# Nanobody design against a Sordariomycetes NIPSNAP domain-containing protein

Target, a NIPSNAP domain-containing protein from Sordariomycetes: MKISFAFLFALPATLARQQPPTELRSYTLATVNATNQYVQIWKKHIESLKQFNITTRAVWTPEGNDKQVMALVQYAIGDDPADVGAAYMASEAFTNDMVGFNFSNFESVVSTVLDPTSFSPVL

Starting nanobody, numbered sequentially: EVQLLESGGGEVQPGGSLRLSCAASGFTLSKSNISWYRQAPGKQREWVSIILPQDFTLYAESVKGRFTISRDNAKNTLYLQMSSLRAEDTAVYYCARSTAFFSMEPGGTYDYWGQGTLVTVKP

Here is the predicted structure of the unmutated complex.
Amino acid sequence: MKISFAFLFALPATLARQQPPTELRSYTLATVNATNQYVQIWKKHIESLKQFNITTRAVWTPEGNDKQVMALVQYAIGDDPADVGAAYMASEAFTNDMVGFNFSNFESVVSTVLDPTSFSPVL
Amino acid sequence: EVQLLESGGGEVQPGGSLRLSCAASGFTLSKSNISWYRQAPGKQREWVSIILPQDFTLYAESVKGRFTISRDNAKNTLYLQMSSLRAEDTAVYYCARSTAFFSMEPGGTYDYWGQGTLVTVKP
Repeated sequence: MKISFAFLFALPATLARQQPPTELRSYTLATVNATNQYVQIWKKHIESLKQFNITTRAVWTPEGNDKQVMALVQYAIGDDPADVGAAYMASEAFTNDMVGFNFSNFESVVSTVLDPTSFSPVL
Repeated sequence: EVQLLESGGGEVQPGGSLRLSCAASGFTLSKSNISWYRQAPGKQREWVSIILPQDFTLYAESVKGRFTISRDNAKNTLYLQMSSLRAEDTAVYYCARSTAFFSMEPGGTYDYWGQGTLVTVKP
């Protein structure tokens, strides 16, 4: 029995991805107090992101910068990070996490979706 | 297929107003993180404004109080109302969809960009 060419042609490029995409998020806050608030919010984000099959791999505060939070998250294989990330931000879970936080405290947000190299350790 | 089409650019006198439009197709704009960017001749592209799924809005300091981002969900269209225009606002304006979480600076990742619309503020 030969393998059907139709089966091979049914695999879109996104399904050919062998490792789940990761995303590095870097947040600069207006004040140290807002930074501390946002660190506490990330405790909630770790749990709420799971509802969207988004795994938090790390949350950091960089040495030498007391107004920055960084997080590494990982999406599920086959999910589109743009669609899933936007669905999370539209959710009640995200809204509940952000209660009491003033969005104007975000001075800078940089988010980069990353594809692992072939030699990168598996997370 | 995702497409973004900007329009509404033109020439205007200092202090004048323009409204830019970004017509989106292939996705639901109200469930997405969408930004306006601009690029002046010989300069790097800079972030202007973003609207998030729950209508949270953020602005670059250089345009705060003068520009208003909004959307019309029935038309799947994003707007940038620009007022009190200055010579330094002369640029090609782009709308862009984030690939995952939003970015307020050029360092983020965007999967779809429009072709741009030129705004010229005469000296």

All structures were computed, and the binding changes reflect a model's assessment of each predicted interface rather than measurements.

## Glu105 to Asp

Aspartate in place of the binder's Glu105, in CDR3, left predicted binding about level and was not kept. The shorter side chain still touched target Val110 but lost the hydrogen bond to Ser108, suggesting that this bond mattered little.

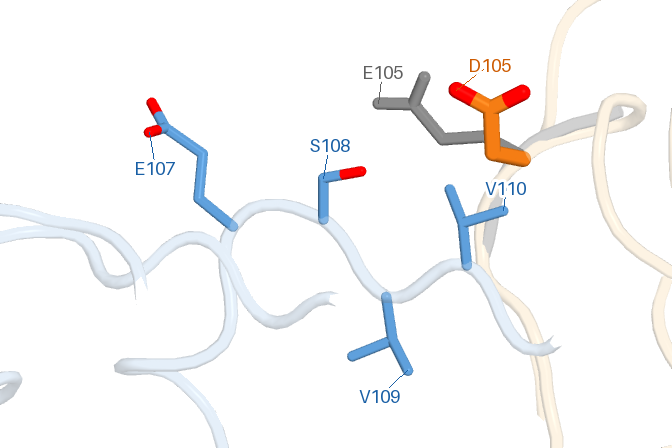
Aspartate (orange) in place of Glu105 (gray), with target Ser108, Val109 and Val110 (blue). Only one of the repeated predictions is pictured each time, with dashes for its possible hydrogen bonds; some don't hold up in repeat predictions, and the text doesn't count them.

## Leu52 to Phe, Phe102 to Asn

Phenylalanine in place of Leu52 in CDR2, with asparagine in place of Phe102 in CDR3, brought a large predicted loss. Both original residues lay against target Met89, and Phe102 also met target Val109. The variant could not be placed reliably, so crowding and lost hydrophobic contact both remained possible causes.

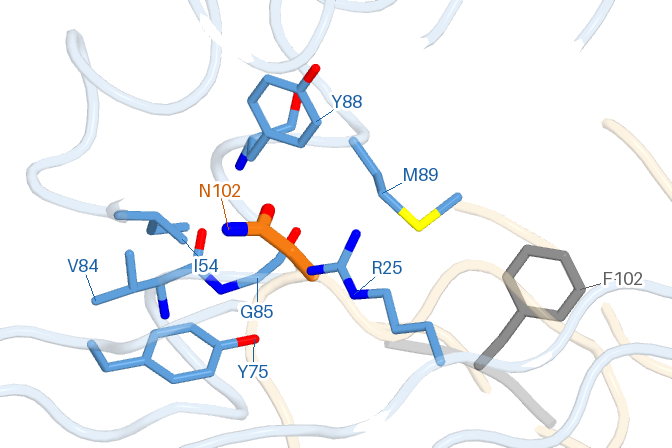
Asparagine in place of Phe102, overlaid on the earlier pose, with target Arg25, Tyr88 and Met89.

## Pro53 to Trp, Phe101 to His

Tryptophan in place of Pro53 in CDR2 and histidine in place of Phe101 in CDR3 were predicted to impair binding severely. Pro53 had touched target Met89 and Ala90, while Phe101 had met target Arg25, Tyr27, Met89 and Val109. No dependable pose emerged, and either added bulk or added polarity could have been responsible.

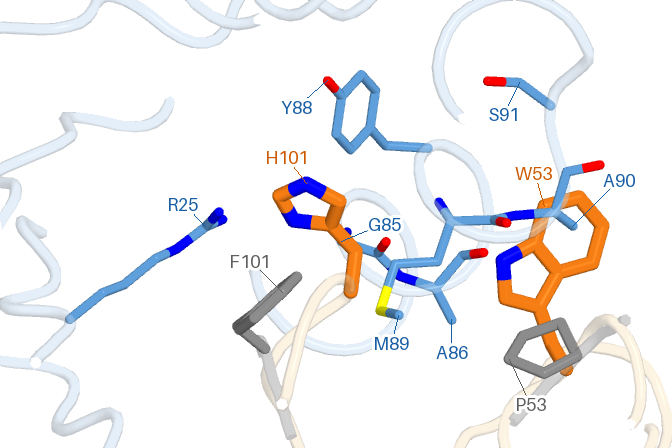
Histidine in place of Phe101 and tryptophan in place of Pro53, overlaid on the earlier pose, with target Arg25, Met89 and Ala90.

## Ser32 to Tyr

Tyrosine in place of Ser32, in CDR1, was predicted to improve binding, and this variant became the running best. Serine had only grazed target Ala86. Tyrosine rested against it and hydrogen-bonded to Asp83 on the same helix. Its longer reach apparently outweighed the loss of CDR3 hydrogen bonds to target Ser111 and Thr112.

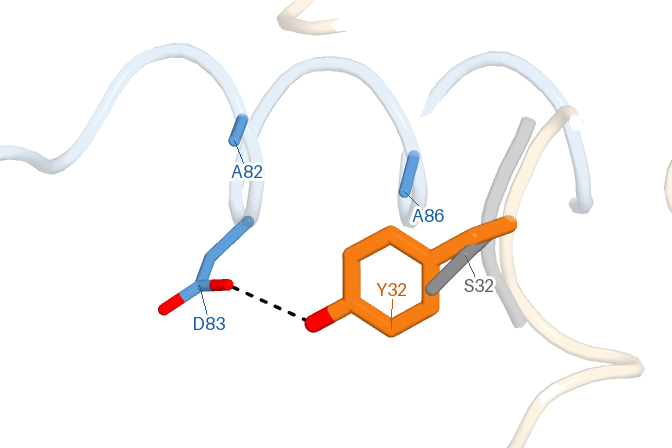
Tyrosine in place of Ser32, with target Ala82, Asp83 and Ala86.

## Phe56 to Tyr, Ala100 to Gly

With tyrosine in place of Phe56 in CDR2 and glycine in place of Ala100 in CDR3, the modelled interface improved, and both were carried forward. Tyr56 preserved the contact with target Phe103. Position 100 exchanged packing against target Tyr75 and Pro81 for a backbone hydrogen bond with Ala82. Glycine may have let the loop approach that helix, although neither change was tested alone.

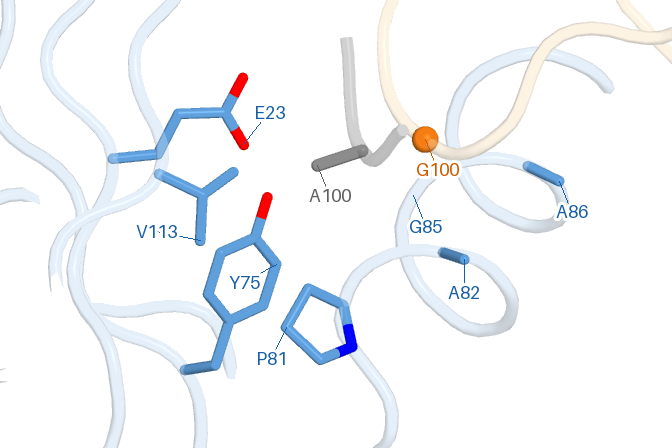
Glycine in place of Ala100, with target Tyr75, Pro81 and Ala82.

## Phe101 to Glu

Glutamate in place of Phe101 caused a large predicted loss. The ring had occupied a largely hydrophobic pocket that included target Leu49, Ile54, Tyr88 and Met89. The variant had no trustworthy pose, plausibly because burying a charge there, near target Glu23, was costly.

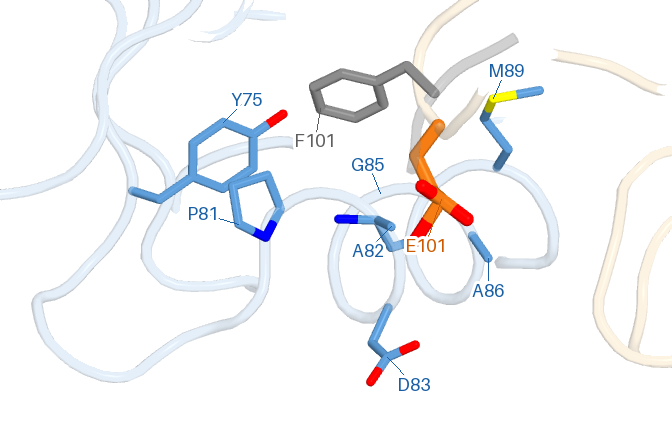
Glutamate in place of Phe101, with target Tyr75, Gly85 and Met89.

## Asn33 to Pro, Glu105 to Asp

Proline in place of Asn33 in CDR1, together with aspartate in place of Glu105, gave a large predicted gain and became the running best. Proline settled against target Met89, which asparagine had scarcely reached, while Asp105 stayed on target Val110. The binder shifted: Gly100 moved its backbone bond to target Pro81, Tyr32 regained target Asp83, and the Phe101 backbone bonded to target Glu23. Since Asp105 alone had been neutral in the starting design, proline was the likelier contributor, perhaps by stiffening CDR1.

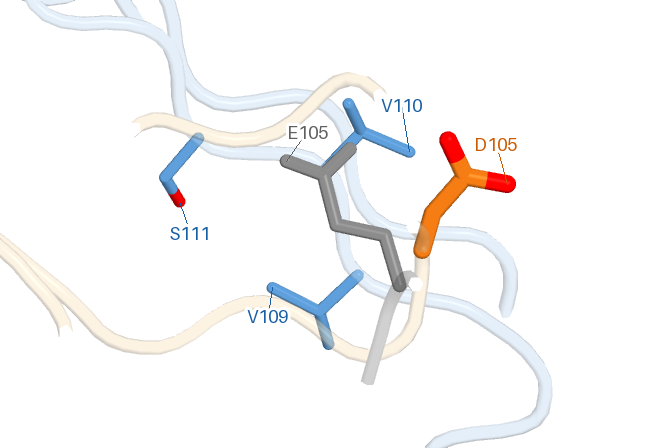
Aspartate in place of Glu105, with target Val109, Val110 and Ser111.

## Ser103 to Glu, Thr109 to Gln

Glutamate in place of Ser103 and glutamine in place of Thr109, both in CDR3, made the modelled interface deteriorate sharply. Glu103 touched target Ser111 without serine's hydrogen bond to its backbone. Gln109 lost threonine's bonds to target Ser111 and Val113 and found no stable partner. Short hydroxyl side chains seemed better matched to this strand.

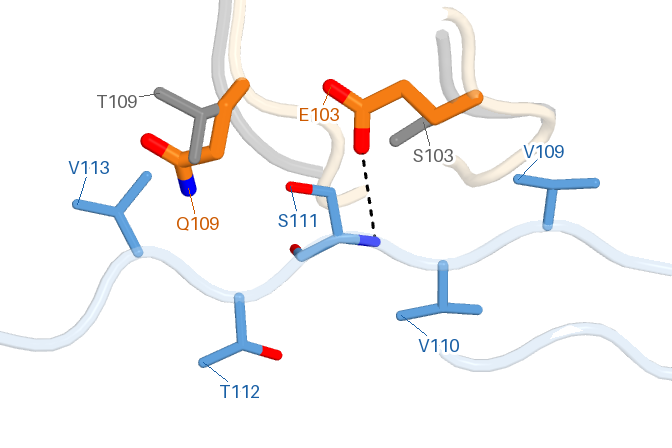
Glutamate in place of Ser103 and glutamine in place of Thr109, with target Val109 through Val113.

## Phe101 to Tyr, Met104 to Leu

Tyrosine in place of Phe101 and leucine in place of Met104, also in CDR3, left predicted binding essentially unchanged, and the running best stood. Tyrosine reproduced phenylalanine's contacts. Leucine lost target Phe106 but retained Ser108 and the backbone pairing with Val109. Similar chemistry appeared sufficient at both positions.

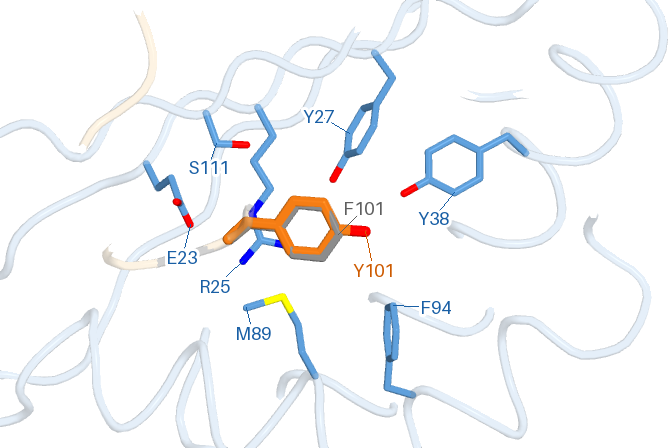
Tyrosine in place of Phe101, with target Arg25, Tyr27, Met89 and Phe94.

## Phe102 to Val, Ser103 to Ile

Valine in place of Phe102 and isoleucine in place of Ser103 were predicted to impair binding greatly. Phenylalanine had covered target Met89, Phe106 and Val109, whereas valine merely brushed Val109 and Ser111. Isoleucine paired with the backbone of target Val109, but serine's bond to Ser111 was gone. Either deficit could have contributed.

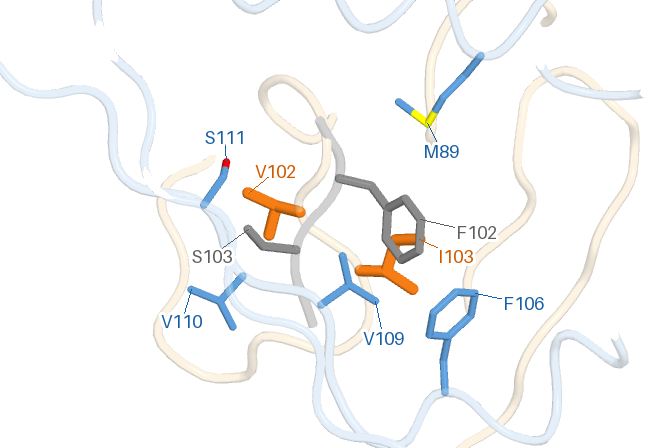
Valine in place of Phe102 and isoleucine in place of Ser103, with target Met89, Phe106, Val109 and Ser111.

## Gly100 to Asp, Phe101 to Leu

Combining aspartate in place of Gly100 with leucine in place of Phe101 produced a large predicted loss. Aspartate bonded to target Ser111 but gave up Pro81 and brought its negative charge close to target Glu23. Leucine lost the ring's contacts with target Tyr27, Phe94 and Val109. Repulsion and a poorly filled pocket were both plausible causes.

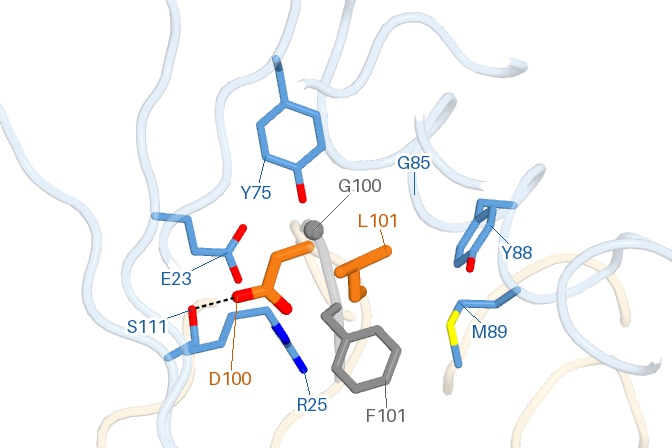
Aspartate in place of Gly100 and leucine in place of Phe101, with target Glu23, Arg25, Met89 and Ser111.

## Gly100 to Thr

Threonine in place of Gly100 was predicted to impair binding. It reached target Val113 and Ser111, but the backbone bond with Pro81 disappeared, and the binder's Phe101 lost target Tyr27 and Phe94. A branched side chain here probably displaced the loop.

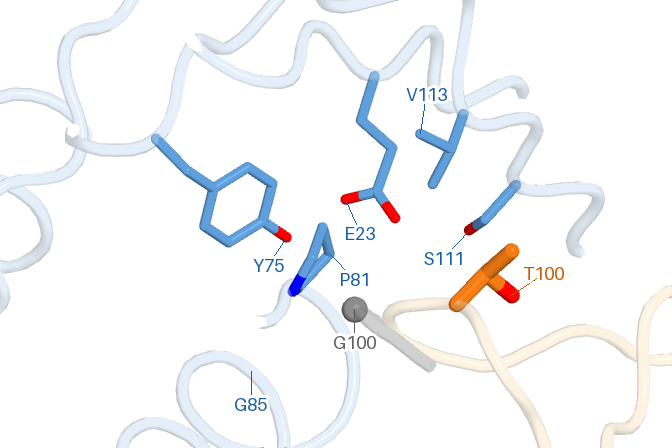
Threonine in place of Gly100, with target Pro81, Ser111 and Val113.

## Phe102 to Met, Thr109 to Ile

With methionine in place of Phe102 and isoleucine in place of Thr109, the modelled interface deteriorated greatly. Methionine still met target Met89, Phe106 and Val109, although its backbone bond switched from target Ser111 to Arg25. Isoleucine lost threonine's hydrogen bonds and hardly reached target Val113. A loosened hold on the strand may have mattered, but the changes were not separated.

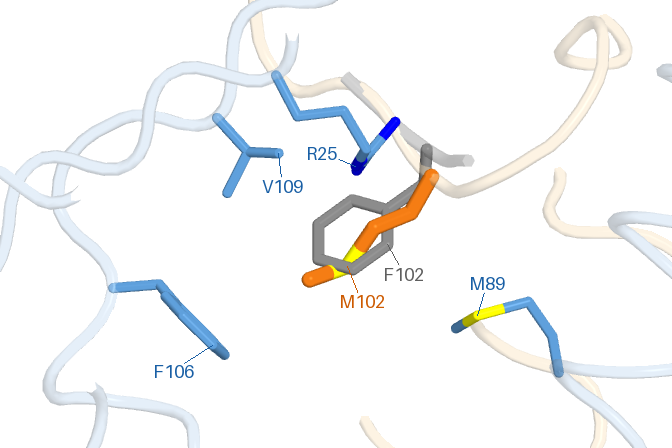
Methionine in place of Phe102, with target Arg25, Met89, Phe106 and Val109.

## Phe102 to Thr

Threonine in place of Phe102 led to a large predicted loss, with no reliable placement of the binder. This isolated change suggested that a small polar residue could not replace the ring over target Met89, Phe106 and Val109.

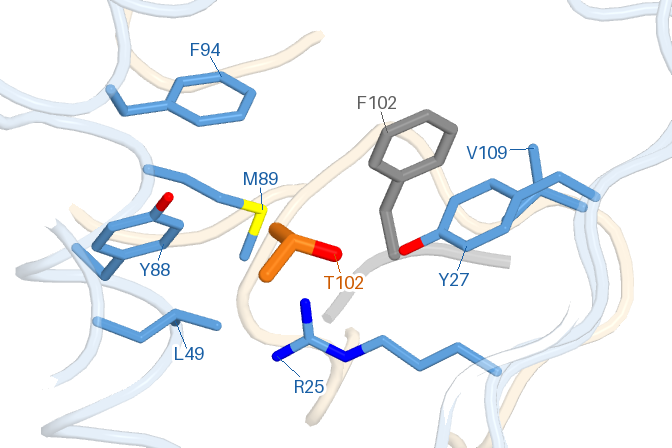
Threonine in place of Phe102, overlaid on the earlier pose, with target Met89, Phe94 and Val109.

## Leu58 to Asp, Phe101 to Leu

Aspartate in place of Leu58 in CDR2, plus leucine in place of Phe101, was predicted to impair binding severely. Asp58 kept the contact with target Phe103, bonded to its backbone and also touched target Asn102. However, the binder moved, Leu101 again missed target Tyr27, Phe94 and Val109, and CDR3 lost bonds to target Pro81 and Ser111. The added contacts apparently could not compensate.

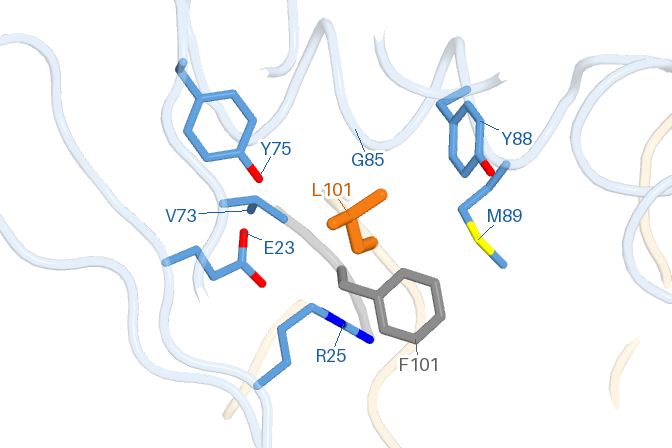
Leucine in place of Phe101, with target Arg25, Gly85 and Tyr88.

## Leu29 to Ile

Isoleucine in place of Leu29, in CDR1, made little predicted difference and was not adopted. Neither side chain made lasting contact with the target, which probably explained the tolerance.

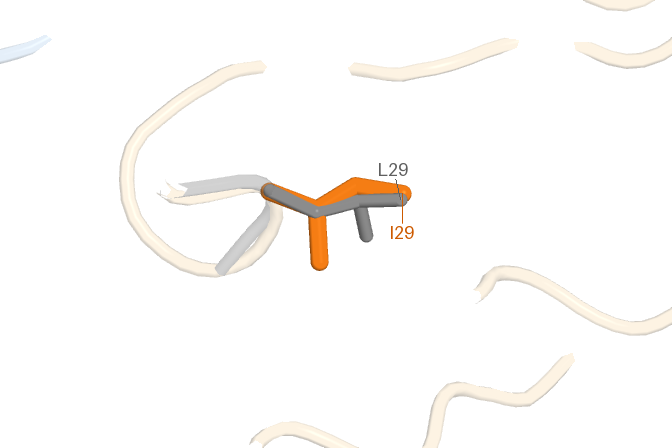
Isoleucine in place of Leu29, with no target residue near enough to show.

## Pro33 to Val, Leu52 to Met

Valine in place of Pro33 and methionine in place of Leu52 gave a predicted loss. They still touched target Met89 and Phe103, respectively, so their own contacts did not explain it. The binder was repositioned and Tyr32 lost its bond to target Asp83, possibly reflecting an altered loop shape.

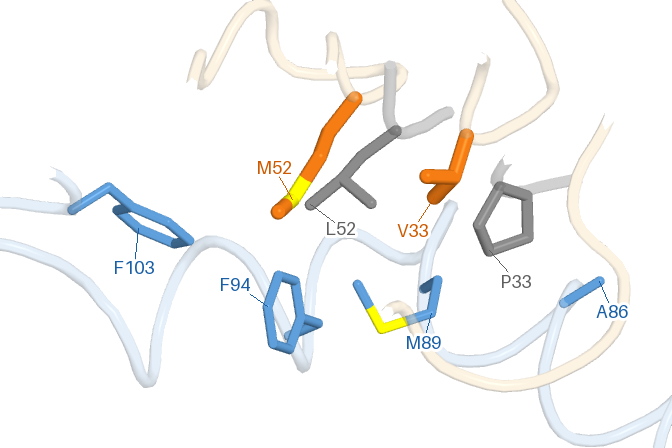
Valine in place of Pro33 and methionine in place of Leu52, with target Ala86, Met89 and Phe103.

## The final design and what the predictions favored

The best design carried Tyr32, Pro33, Tyr56, Gly100 and Asp105, with a confidently modelled interface and a large predicted gain over the start.

Final nanobody: EVQLLESGGGEVQPGGSLRLSCAASGFTLSKYPISWYRQAPGKQREWVSIILPQDYTLYAESVKGRFTISRDNAKNTLYLQMSSLRAEDTAVYYCARSTGFFSMDPGGTYDYWGQGTLVTVKP

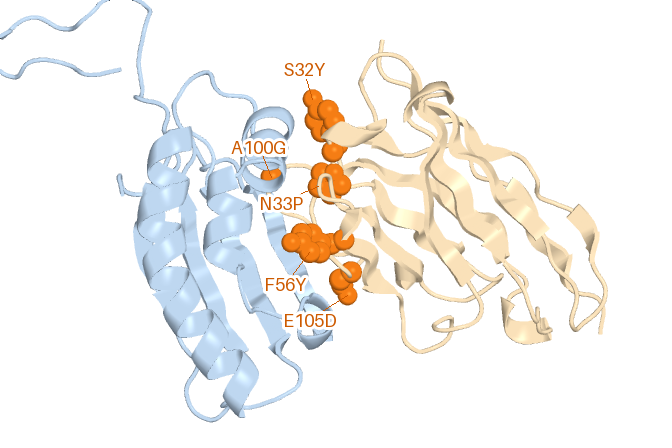
The final complex, with the target pale blue, the binder pale orange and the changed side chains as orange spheres.

The predictions favored an aromatic CDR3 core: phenylalanine or tyrosine at binder position 101 against target Arg25, Tyr27, Met89 and Phe94, and phenylalanine at binder position 102 over target Met89, Phe106 and Val109. Glycine suited binder position 100. The binder's Ser103 and Thr109 supplied hydroxyls to the target's Val109 to Val113 strand, while binder position 104 accepted methionine or leucine and 105 either acidic residue.

Around that core, the favored binder set Tyr32 and Pro33 against the target helix bearing Asp83, Ala86 and Met89, and Leu52, Tyr56 and Leu58 against target Phe103.

The predictions argued against threonine at binder position 100, negative charge at 101 and a small polar residue at 102. Paired changes also cautioned, less conclusively, against aspartate at 100, leucine or histidine at 101, and removing the hydroxyls at 103 and 109.